Interviewer: The target is a TrmB N-terminal domain-containing transcription regulator from Thermofilum, possibly just one domain of it: MSEFRDAVEVLRKLGFSDYEAKAYAALLAMGELTPREISSATNIPYTKVYDALKKLEARGWAMVVSRSPLVYAPKKVEEAIAIEKRKIEERLKEAEEKLKTLEKAGSVATGIYVIRNFTALIKAIRNLLADSSEVYMVISSERLFENIKSLVSKGKIKGVIDIDMQAPRYGEWRKAQLNSPLDIIIADSSKLILHFSLLSLHEKTSGVLVLDREIASAATEYFMRIWKNAENPGMAESI

The starting binder is this nanobody: QVQLVESGGGLVQPGRSLRLSCAASGYPYIIGLAAWYRQAPGKQRELVASINLEDSTNYADSVKGRFTISRDNGKNTVYLQMNSLKPEDTAVYYCNVGRGNYWGQGTQVTVSS

The predicted pose of the binder on its target:
């Protein structure tokens, strides 16, 4: 009977064994049945039908309605599916909680990511700027600035550049005499990118992405001190 | 009320065929387990053919190869195709569905020259 086979196949895809699926489908098709009647209505060996019914009962998909003689009834399809939905939701919630705990343990060890080349650095900065609403920058590398200034087009931007550099039109910029080989880009006081403008000794390291609120907060305080002491570009002396 | 009505019986010459039908009215389930039994005068009722939810069939040795059980759940009907009939097949034929607790009135099959 094709309806029976289709039901068994669907139940097997939900994780039921062959005998469990056949026993439940027989109960749906024929109503309340004894184990012997289930064995007769299906190709389940009589010695195996009892175990299949016990498993269905434990799962909440079948219930005993008489014990003398032993008679099983199926849980209604809607109710049985509701039981499975609830179980799956509970398992997914537990999995999320436990996996996030493991991820947090790893993140304490991996919240700092090395950026190994200049192309990767520009991509990381592009993503940082796209995903952020407030960005603070201290940029002394002309090479870096020339590659990222076109990306400065939205959000609250405050930047300090070297006195010899040209501010872009978008954002709020100040100038200072910067002697540090370190460029800093801080996003939303929660993450930052550091760029090492001078060198790599024997390593191809262009910078570091830091996903740490305490470090980003400290970097923000450092930025604010530089910002406070920097000159506005509109204050340049004329002759 | 569940009612089973057999039909298709009659008087037929040896070697001929008959098709018995069993219509189930008021049956609240799918016809998953069905059987045909027969009873000749002075003899016990014997199983002739059965079919289950997986389309597995059983036949009495005396009818294997000559009789075929089938069902049509769209019509709530069970069939017995009886070919190459013999005088020994003369009996009242009964259908049985479900848990074996629903029986028809029977239909007479007589195979005689």
């Amino acid at each position: 009977m094709s309806e029976f086979r289709d039901a068994v196949e669907v139940l097997r895809k939900l994780g039921f064994s062959d005998y469990e699926a056949k026993a439940y489908a027989a109960l749906l098709a024929m109503g309340e049945l004894t184990p012997r009647e289930i064995s007769s209505a299906t190709n389940i060996p009589y010695t195996k039908v009892y175990d299949a019914l016990k498993k269905l009962e434990a799962r909440g998909w079948a219930m005993v309605v008489s014990r003398s003689p032993l008679v099983y009834a199926p849980k209604k399809v809607e109710e049985a599916i509701a039981i499975e939905k609830r179980k799956i939701e509970e398992r997914l919630k537990e999995a999320e909680e436990k996996l996030k705990t493991l991820e947090k343990a790893g993140s304490v060890a991996t919240g700092i990511y090395v950026i190994r080349n200049f192309t990767a650095l520009i991509k990381a900065i592009r993503n940082l700027l796209a995903d952020s609403s407030e960005v603070y920058m201290v940029i002394s590398s002309e090479r870096l600035f020339e590659n990222i200034k076109s990306l400065v087009s939205k959000g609250k931007i405050k930047g300090v550049i070297d006195i010899d550099m040209q501010a872009p039109r978008y954002g709020e910029w100040r100038k200072a005499q910067l002697n540090s080989p370190l460029d800093i880009i801080i996003a939303d006081s929660s993450k930052l990118i550091l760029h090492f403008s001078l060198l790599s000794l024997h390593e191809k390291t262009s910078g570091v992405l830091v996903l740490d609120r305490e470090i980003a907060s400290a970097a923000t305080e450092y930025f604010m001190r530089i910002w406070k002491n920097a000159e506005n570009p509109g204050m340049a002396e004329s002759i | 009320q569940v009612q089973l009505v057999e039909s298709g019986g009659g008087l037929v010459q040896p070697g001929r065929s008959l098709r018995l039908s069993c219509a189930a009215s008021g049956y609240p389930y799918i016809i998953g387990l069905a059987a045909w039994y027969r009873q000749a005068p002075g003899k016990q009722r014997e199983l002739v053919a059965s079919i289950n939810l997986e389309d597995s069939t059983n036949y009495a040795d005396s009818v294997k190869g000559r009789f075929t059980i089938s069902r049509d759940n769209g019509k709530n009907t069970v069939y017995l195709q009886m070919n190459s009939l013999k005088p020994e097949d003369t009996a009242v034929y009964y259908c049985n569905v479900g848990r074996g607790n629903y029986w028809g009135q029977g239909t007479q099959v007589t195979v005689s020259s």

Where do they meet?

Designer: On a mostly helical patch, with each chain numbered sequentially rather than by an antibody scheme. In the binder's CDR2, Leu53 nestles among target Met1, Phe4, Ala26, Ala29, Met30 and Ala41, while its polar neighbours reach target Arg5, Lys22, Thr42 and Asn43. CDR1 runs along target Ala29 to Gly31, and CDR3 lies by target Glu37. All structures and outcomes here are computed, with nothing measured in a lab.

Interviewer: The first trial changes glutamate 54 to isoleucine. What happens?

Designer: Predicted affinity is lower, so the starting design remains the baseline. Ile54 still touches target Phe4, Thr42 and Asn43, but loses glutamate's salt bridge to target Lys22 and hydrogen bond to the Asn43 backbone. Hydrophobic contact seems a poor replacement for those bonds.

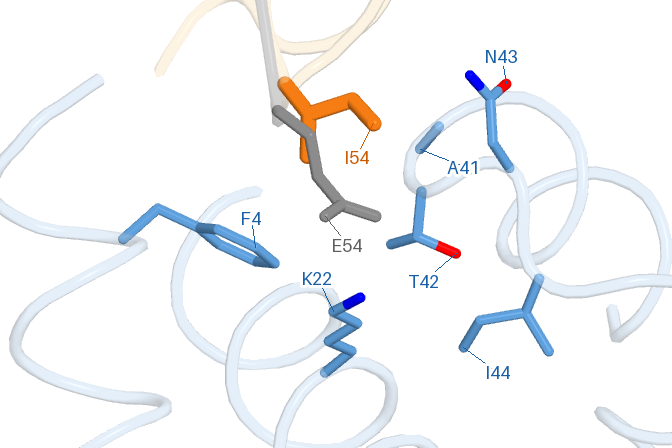
Glutamate 54 to isoleucine, with the old side chain gray, the new one orange, and target residues including Phe4, Lys22 and Asn43 blue. Here and below, any dashes link polar atoms that lie close in one sampled model; the text counts only contacts that most of the models share.

Interviewer: And arginine 99 to valine, in CDR3?

Designer: Computed binding goes up, and Val99 enters the baseline. It stays against target Leu33 and Glu37, giving up arginine's salt bridge to Glu37 and hydrogen bond to the target's Glu32 backbone. Those losses don't explain a gain, though a compact side chain may fit more easily.

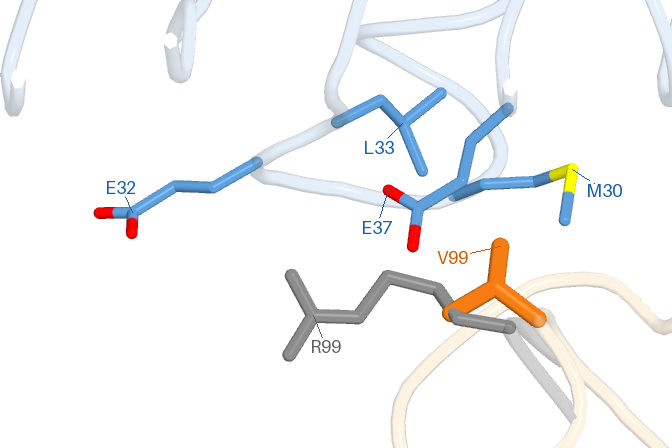
Arginine 99 to valine, beside target Glu32, Leu33 and Glu37.

Interviewer: What about isoleucine 30 to tryptophan, aspartate 55 to isoleucine and glycine 98 to isoleucine together?

Designer: The predicted effect is negative, so none is kept. In CDR1, Trp30 trades target Met1 for Glu3. Ile55 loses aspartate's salt bridge to target Arg5 and hydrogen bond to the Met1 backbone, and Ile98 finds no lasting partner. The missing polar bonds are a plausible cause, but no substitution is isolated.

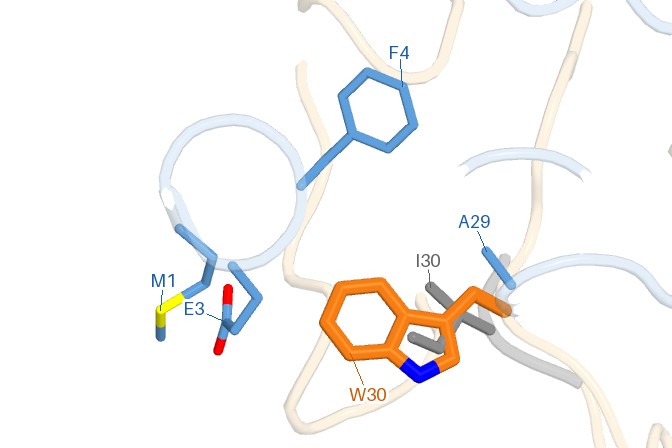
Isoleucine 30 to tryptophan, near target Met1, Glu3 and Ala29.

Interviewer: Isoleucine 30 to leucine, with serine 56 to aspartate?

Designer: Predicted affinity is about the same, and the baseline stands. Leu30 preserves the contacts with target Met1 and Ala29, including the backbone hydrogen bond to Ala29. In CDR2, Asp56 rests against target Asn43, where serine made a hydrogen bond.

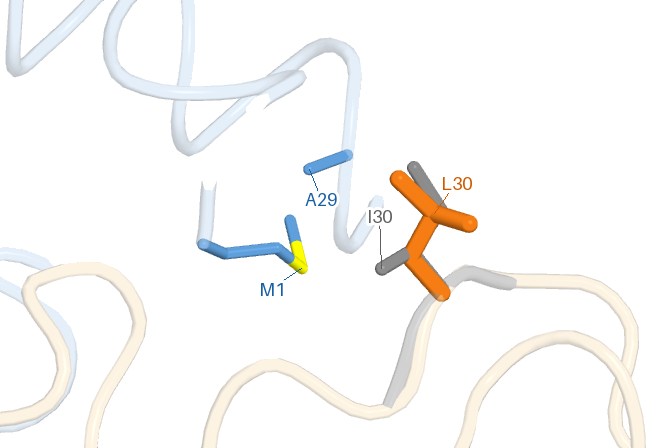
Isoleucine 30 to leucine, beside target Met1 and Ala29.

Interviewer: How about leucine 53 to alanine, glutamate 54 to serine and aspartate 55 to glutamine?

Designer: Computed binding goes down sharply, and the set is dropped. The binder can't be placed reliably, so its new contacts are unknown. The old residues filled the hydrophobic patch around target Phe4 and paired with target Lys22 and Arg5. Removing both bulk and charge probably strips away the main anchor.

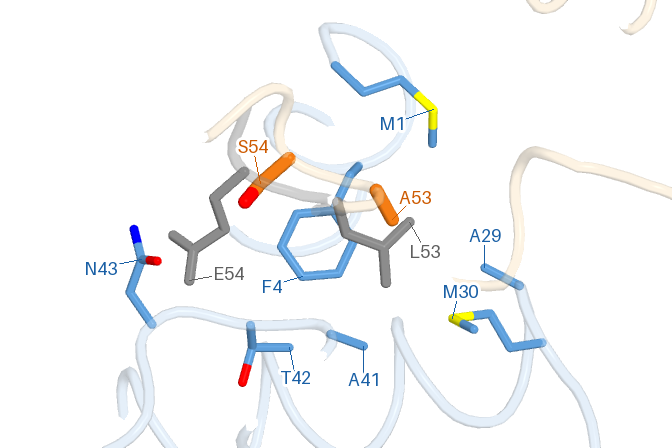
Leucine 53 to alanine and glutamate 54 to serine, overlaid on the earlier pose near target Phe4, Met30 and Asn43.

Interviewer: Glutamate 54 to isoleucine again, now with aspartate 55 to tyrosine?

Designer: This pair has lower predicted affinity, leaving the baseline unchanged. Ile54 lies against target Phe4, Thr42 and Asn43, and Tyr55 against target Met1, but the salt bridges are gone. The target's positive charges here appear to prefer acidic partners.

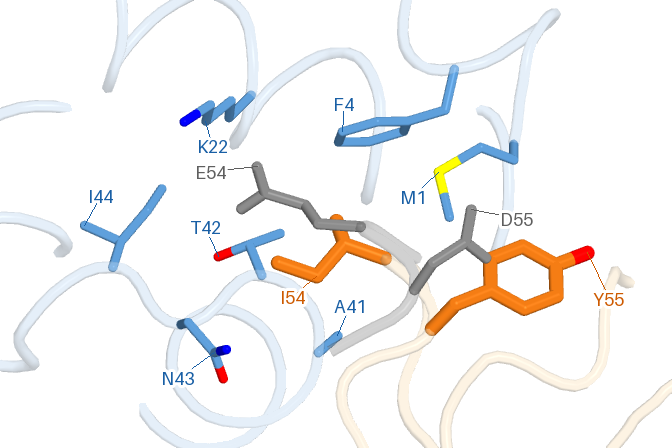
Glutamate 54 to isoleucine and aspartate 55 to tyrosine, with target Met1, Phe4, Lys22 and Asn43.

Interviewer: What does isoleucine 30 to serine do alone?

Designer: Computed binding is essentially unchanged, so the baseline keeps isoleucine. Serine loses the packing against target Ala29 but still touches target Met1 and bonds to Ala29, backbone to backbone. That bond needs no particular side chain, which may explain the tolerance.

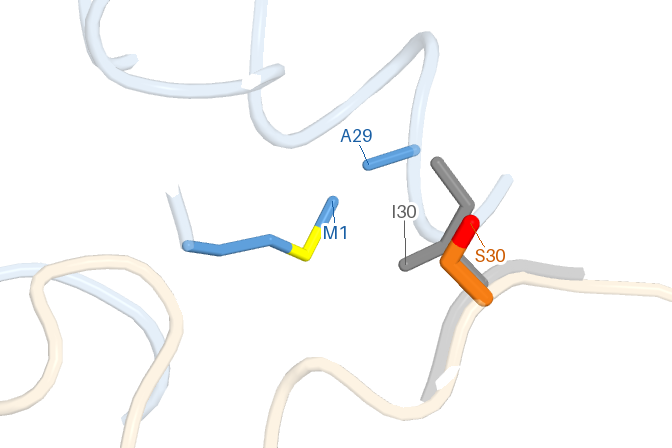
Isoleucine 30 to serine, next to target Met1 and Ala29.

Interviewer: And serine 56 to threonine with glycine 98 to histidine?

Designer: The predicted effect is positive, and both join the baseline. Thr56 retains the hydrogen bond to target Asn43. His98 settles against target Met30, which glycine only grazed. A ring covering that methionine could account for the gain, although threonine's share can't be separated.

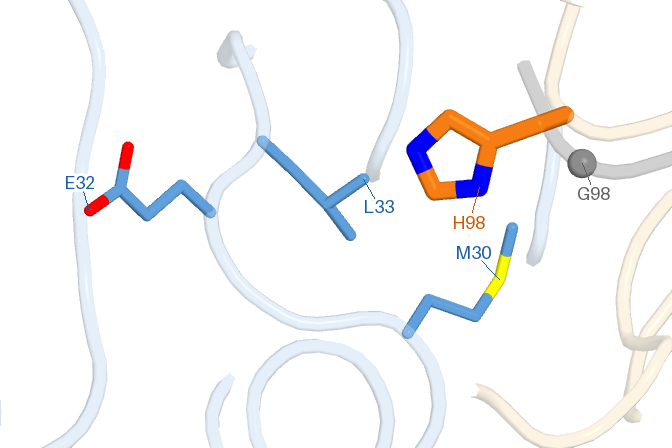
Glycine 98 to histidine, near target Met30, Glu32 and Leu33.

Interviewer: Valine 99 to leucine?

Designer: Computed binding goes down, so valine stays. Leucine keeps the contact with target Glu37 and also reaches target Ser40. The contacts don't explain the decline, but they show that touching more of the target need not help.

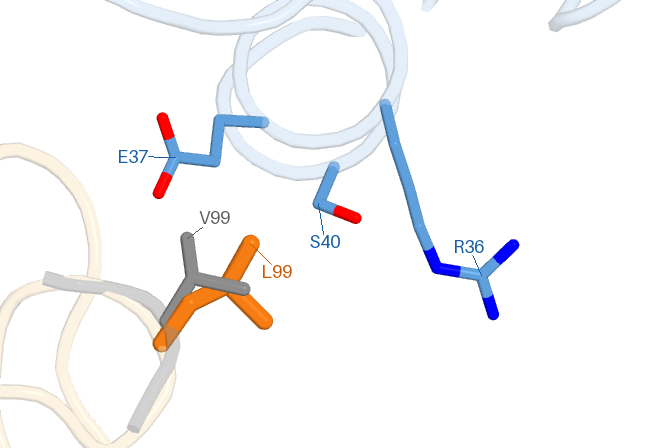
Valine 99 to leucine, beside target Arg36, Glu37 and Ser40.

Interviewer: In CDR1, what about proline 28 to lysine, isoleucine 30 to serine and leucine 33 to histidine?

Designer: Predicted affinity is higher, and all three are carried forward. Locally, little changes: Lys28, like proline, has no stable contact, Ser30 holds target Met1 and Ala29, and His33 takes over leucine's place against target Ser40 and Ala41. The new contacts are in CDR3, where His98 reaches target Leu33, Val99 meets target Ser40, and Asn101 hydrogen bonds to target Glu37. The benefit may therefore be indirect. Ser30 alone was neutral earlier, which hints at the other substitutions or the combination.

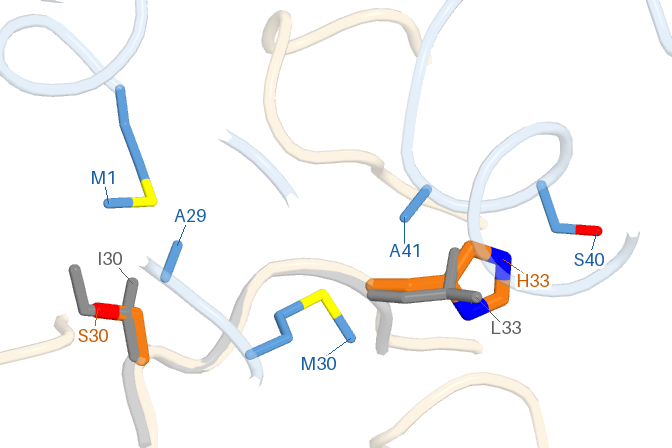
Isoleucine 30 to serine and leucine 33 to histidine, with target Met1, Ala29, Ser40 and Ala41.

Interviewer: Asparagine 52 to histidine, in CDR2?

Designer: The predicted effect is strongly negative, and asparagine stays. Asn52 hydrogen bonds to target Asn43 and the Thr42 backbone. Histidine bonds to the target's Ser40 backbone instead and merely touches Asn43, while binder Glu54 loses its bond to the Asn43 backbone. The larger ring seems to disturb a closely fitted network.

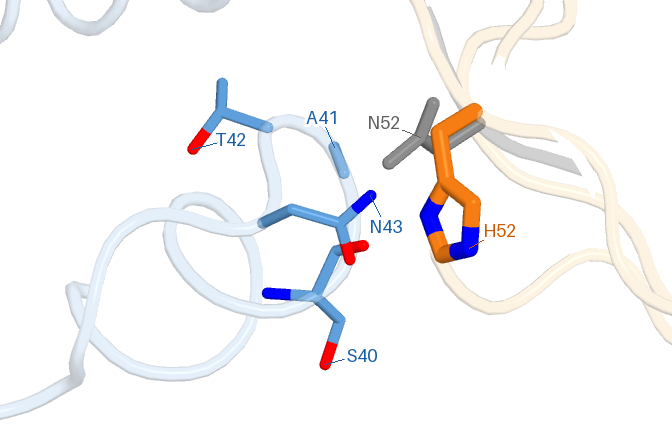
Asparagine 52 to histidine, alongside target Ser40, Ala41, Thr42 and Asn43.

Interviewer: What follows from serine 30 to asparagine with glycine 32 to serine?

Designer: Much lower predicted affinity, so neither is adopted. Asn30 loses hold of target Met1 and Ala29, backbone bond included. Ser32 presses on target Met30, which glycine only brushed. A side chain at position 32 may displace CDR1, but either substitution could be responsible.

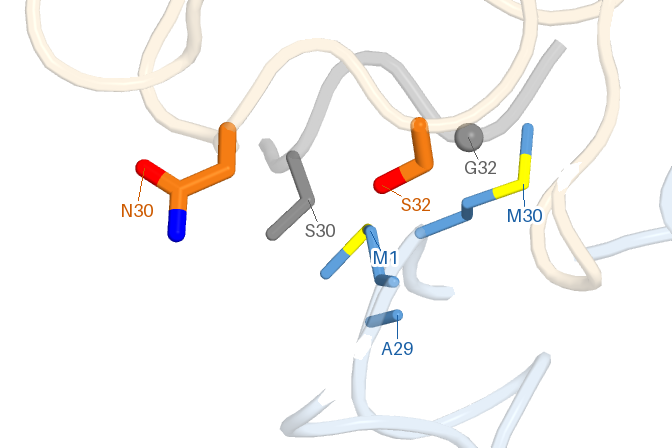
Serine 30 to asparagine and glycine 32 to serine, near target Met1, Ala29 and Met30.

Interviewer: Tyrosine 29 to lysine, leucine 53 to histidine and glutamate 54 to arginine?

Designer: Computed binding goes down steeply, and the baseline holds. No dependable arrangement emerges, so I can only reason from the old contacts. The set removes the ring lying on target Met30 and Gly31, puts a polar group in the hydrophobic patch, and brings a positive charge toward target Lys22.

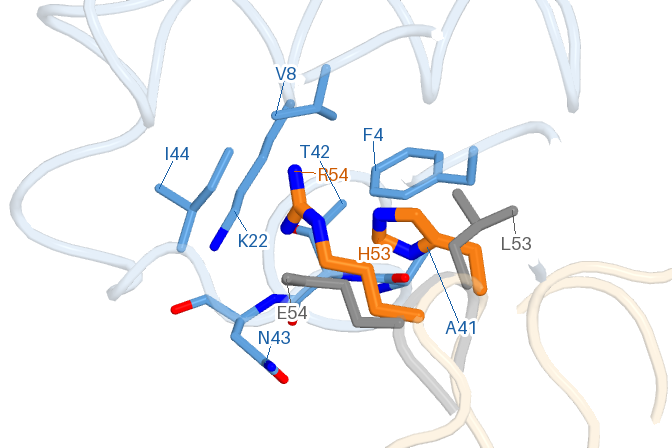
Glutamate 54 to arginine and leucine 53 to histidine, overlaid on the earlier pose near target Phe4, Lys22 and Ala41.

Interviewer: And asparagine 52 to glutamine with glutamate 54 to tyrosine?

Designer: Predicted affinity is far lower, and the pair is discarded. The binder's placement is again uncertain. Glutamine may be too long for asparagine's bonds to target Thr42 and Asn43, and tyrosine cannot replace the salt bridge to target Lys22.

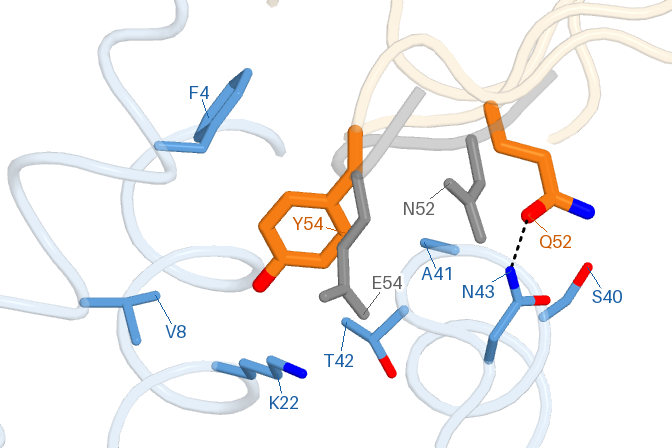
Glutamate 54 to tyrosine and asparagine 52 to glutamine, with target Phe4, Lys22, Thr42 and Asn43.

Interviewer: Which design is best overall?

Designer: The one carrying Lys28, Ser30, His33, Thr56, His98 and Val99. Its predicted affinity is far higher than at the start, and its interface is modelled with confidence. Its sequence is: QVQLVESGGGLVQPGRSLRLSCAASGYKYSIGHAAWYRQAPGKQRELVASINLEDTTNYADSVKGRFTISRDNGKNTVYLQMNSLKPEDTAVYYCNVHVGNYWGQGTQVTVSS

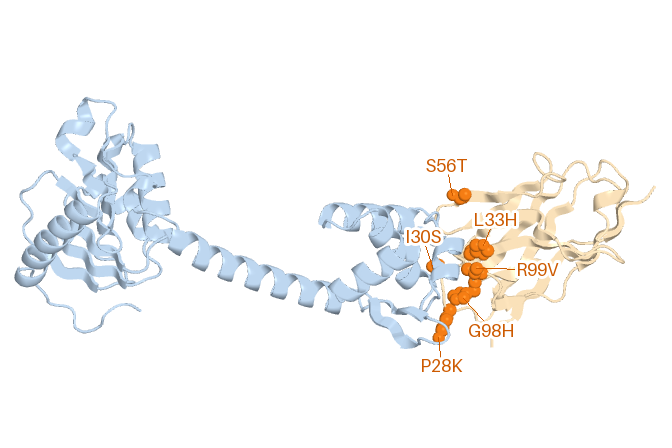
The whole final complex, with the target pale blue, the binder pale orange, and side chains that differ from the start as orange spheres.

Interviewer: So what does this target want from a binder?

Designer: The predictions favor a CDR2 anchor: Asn52 bonding to target Thr42 and Asn43, hydrophobic Leu53 in the patch around target Phe4, and acidic residues at 54 and 55 facing target Lys22 and Arg5. Single substitutions support positions 52 and 54, while the case for 53 and 55 rests on contacts and combined changes.

Around that anchor, they favor keeping position 30's backbone bond to target Ala29, which isoleucine, leucine and serine all allow, and valine over arginine or leucine at 99. The best design also has Tyr29 and His98 against target Met30, glycine at 32, and a small hydroxyl side chain at 56, though none was tested alone. The predictions argue against enlarging Asn52, trading the acids for hydrophobic residues, or changing Leu53 and its charged neighbours together.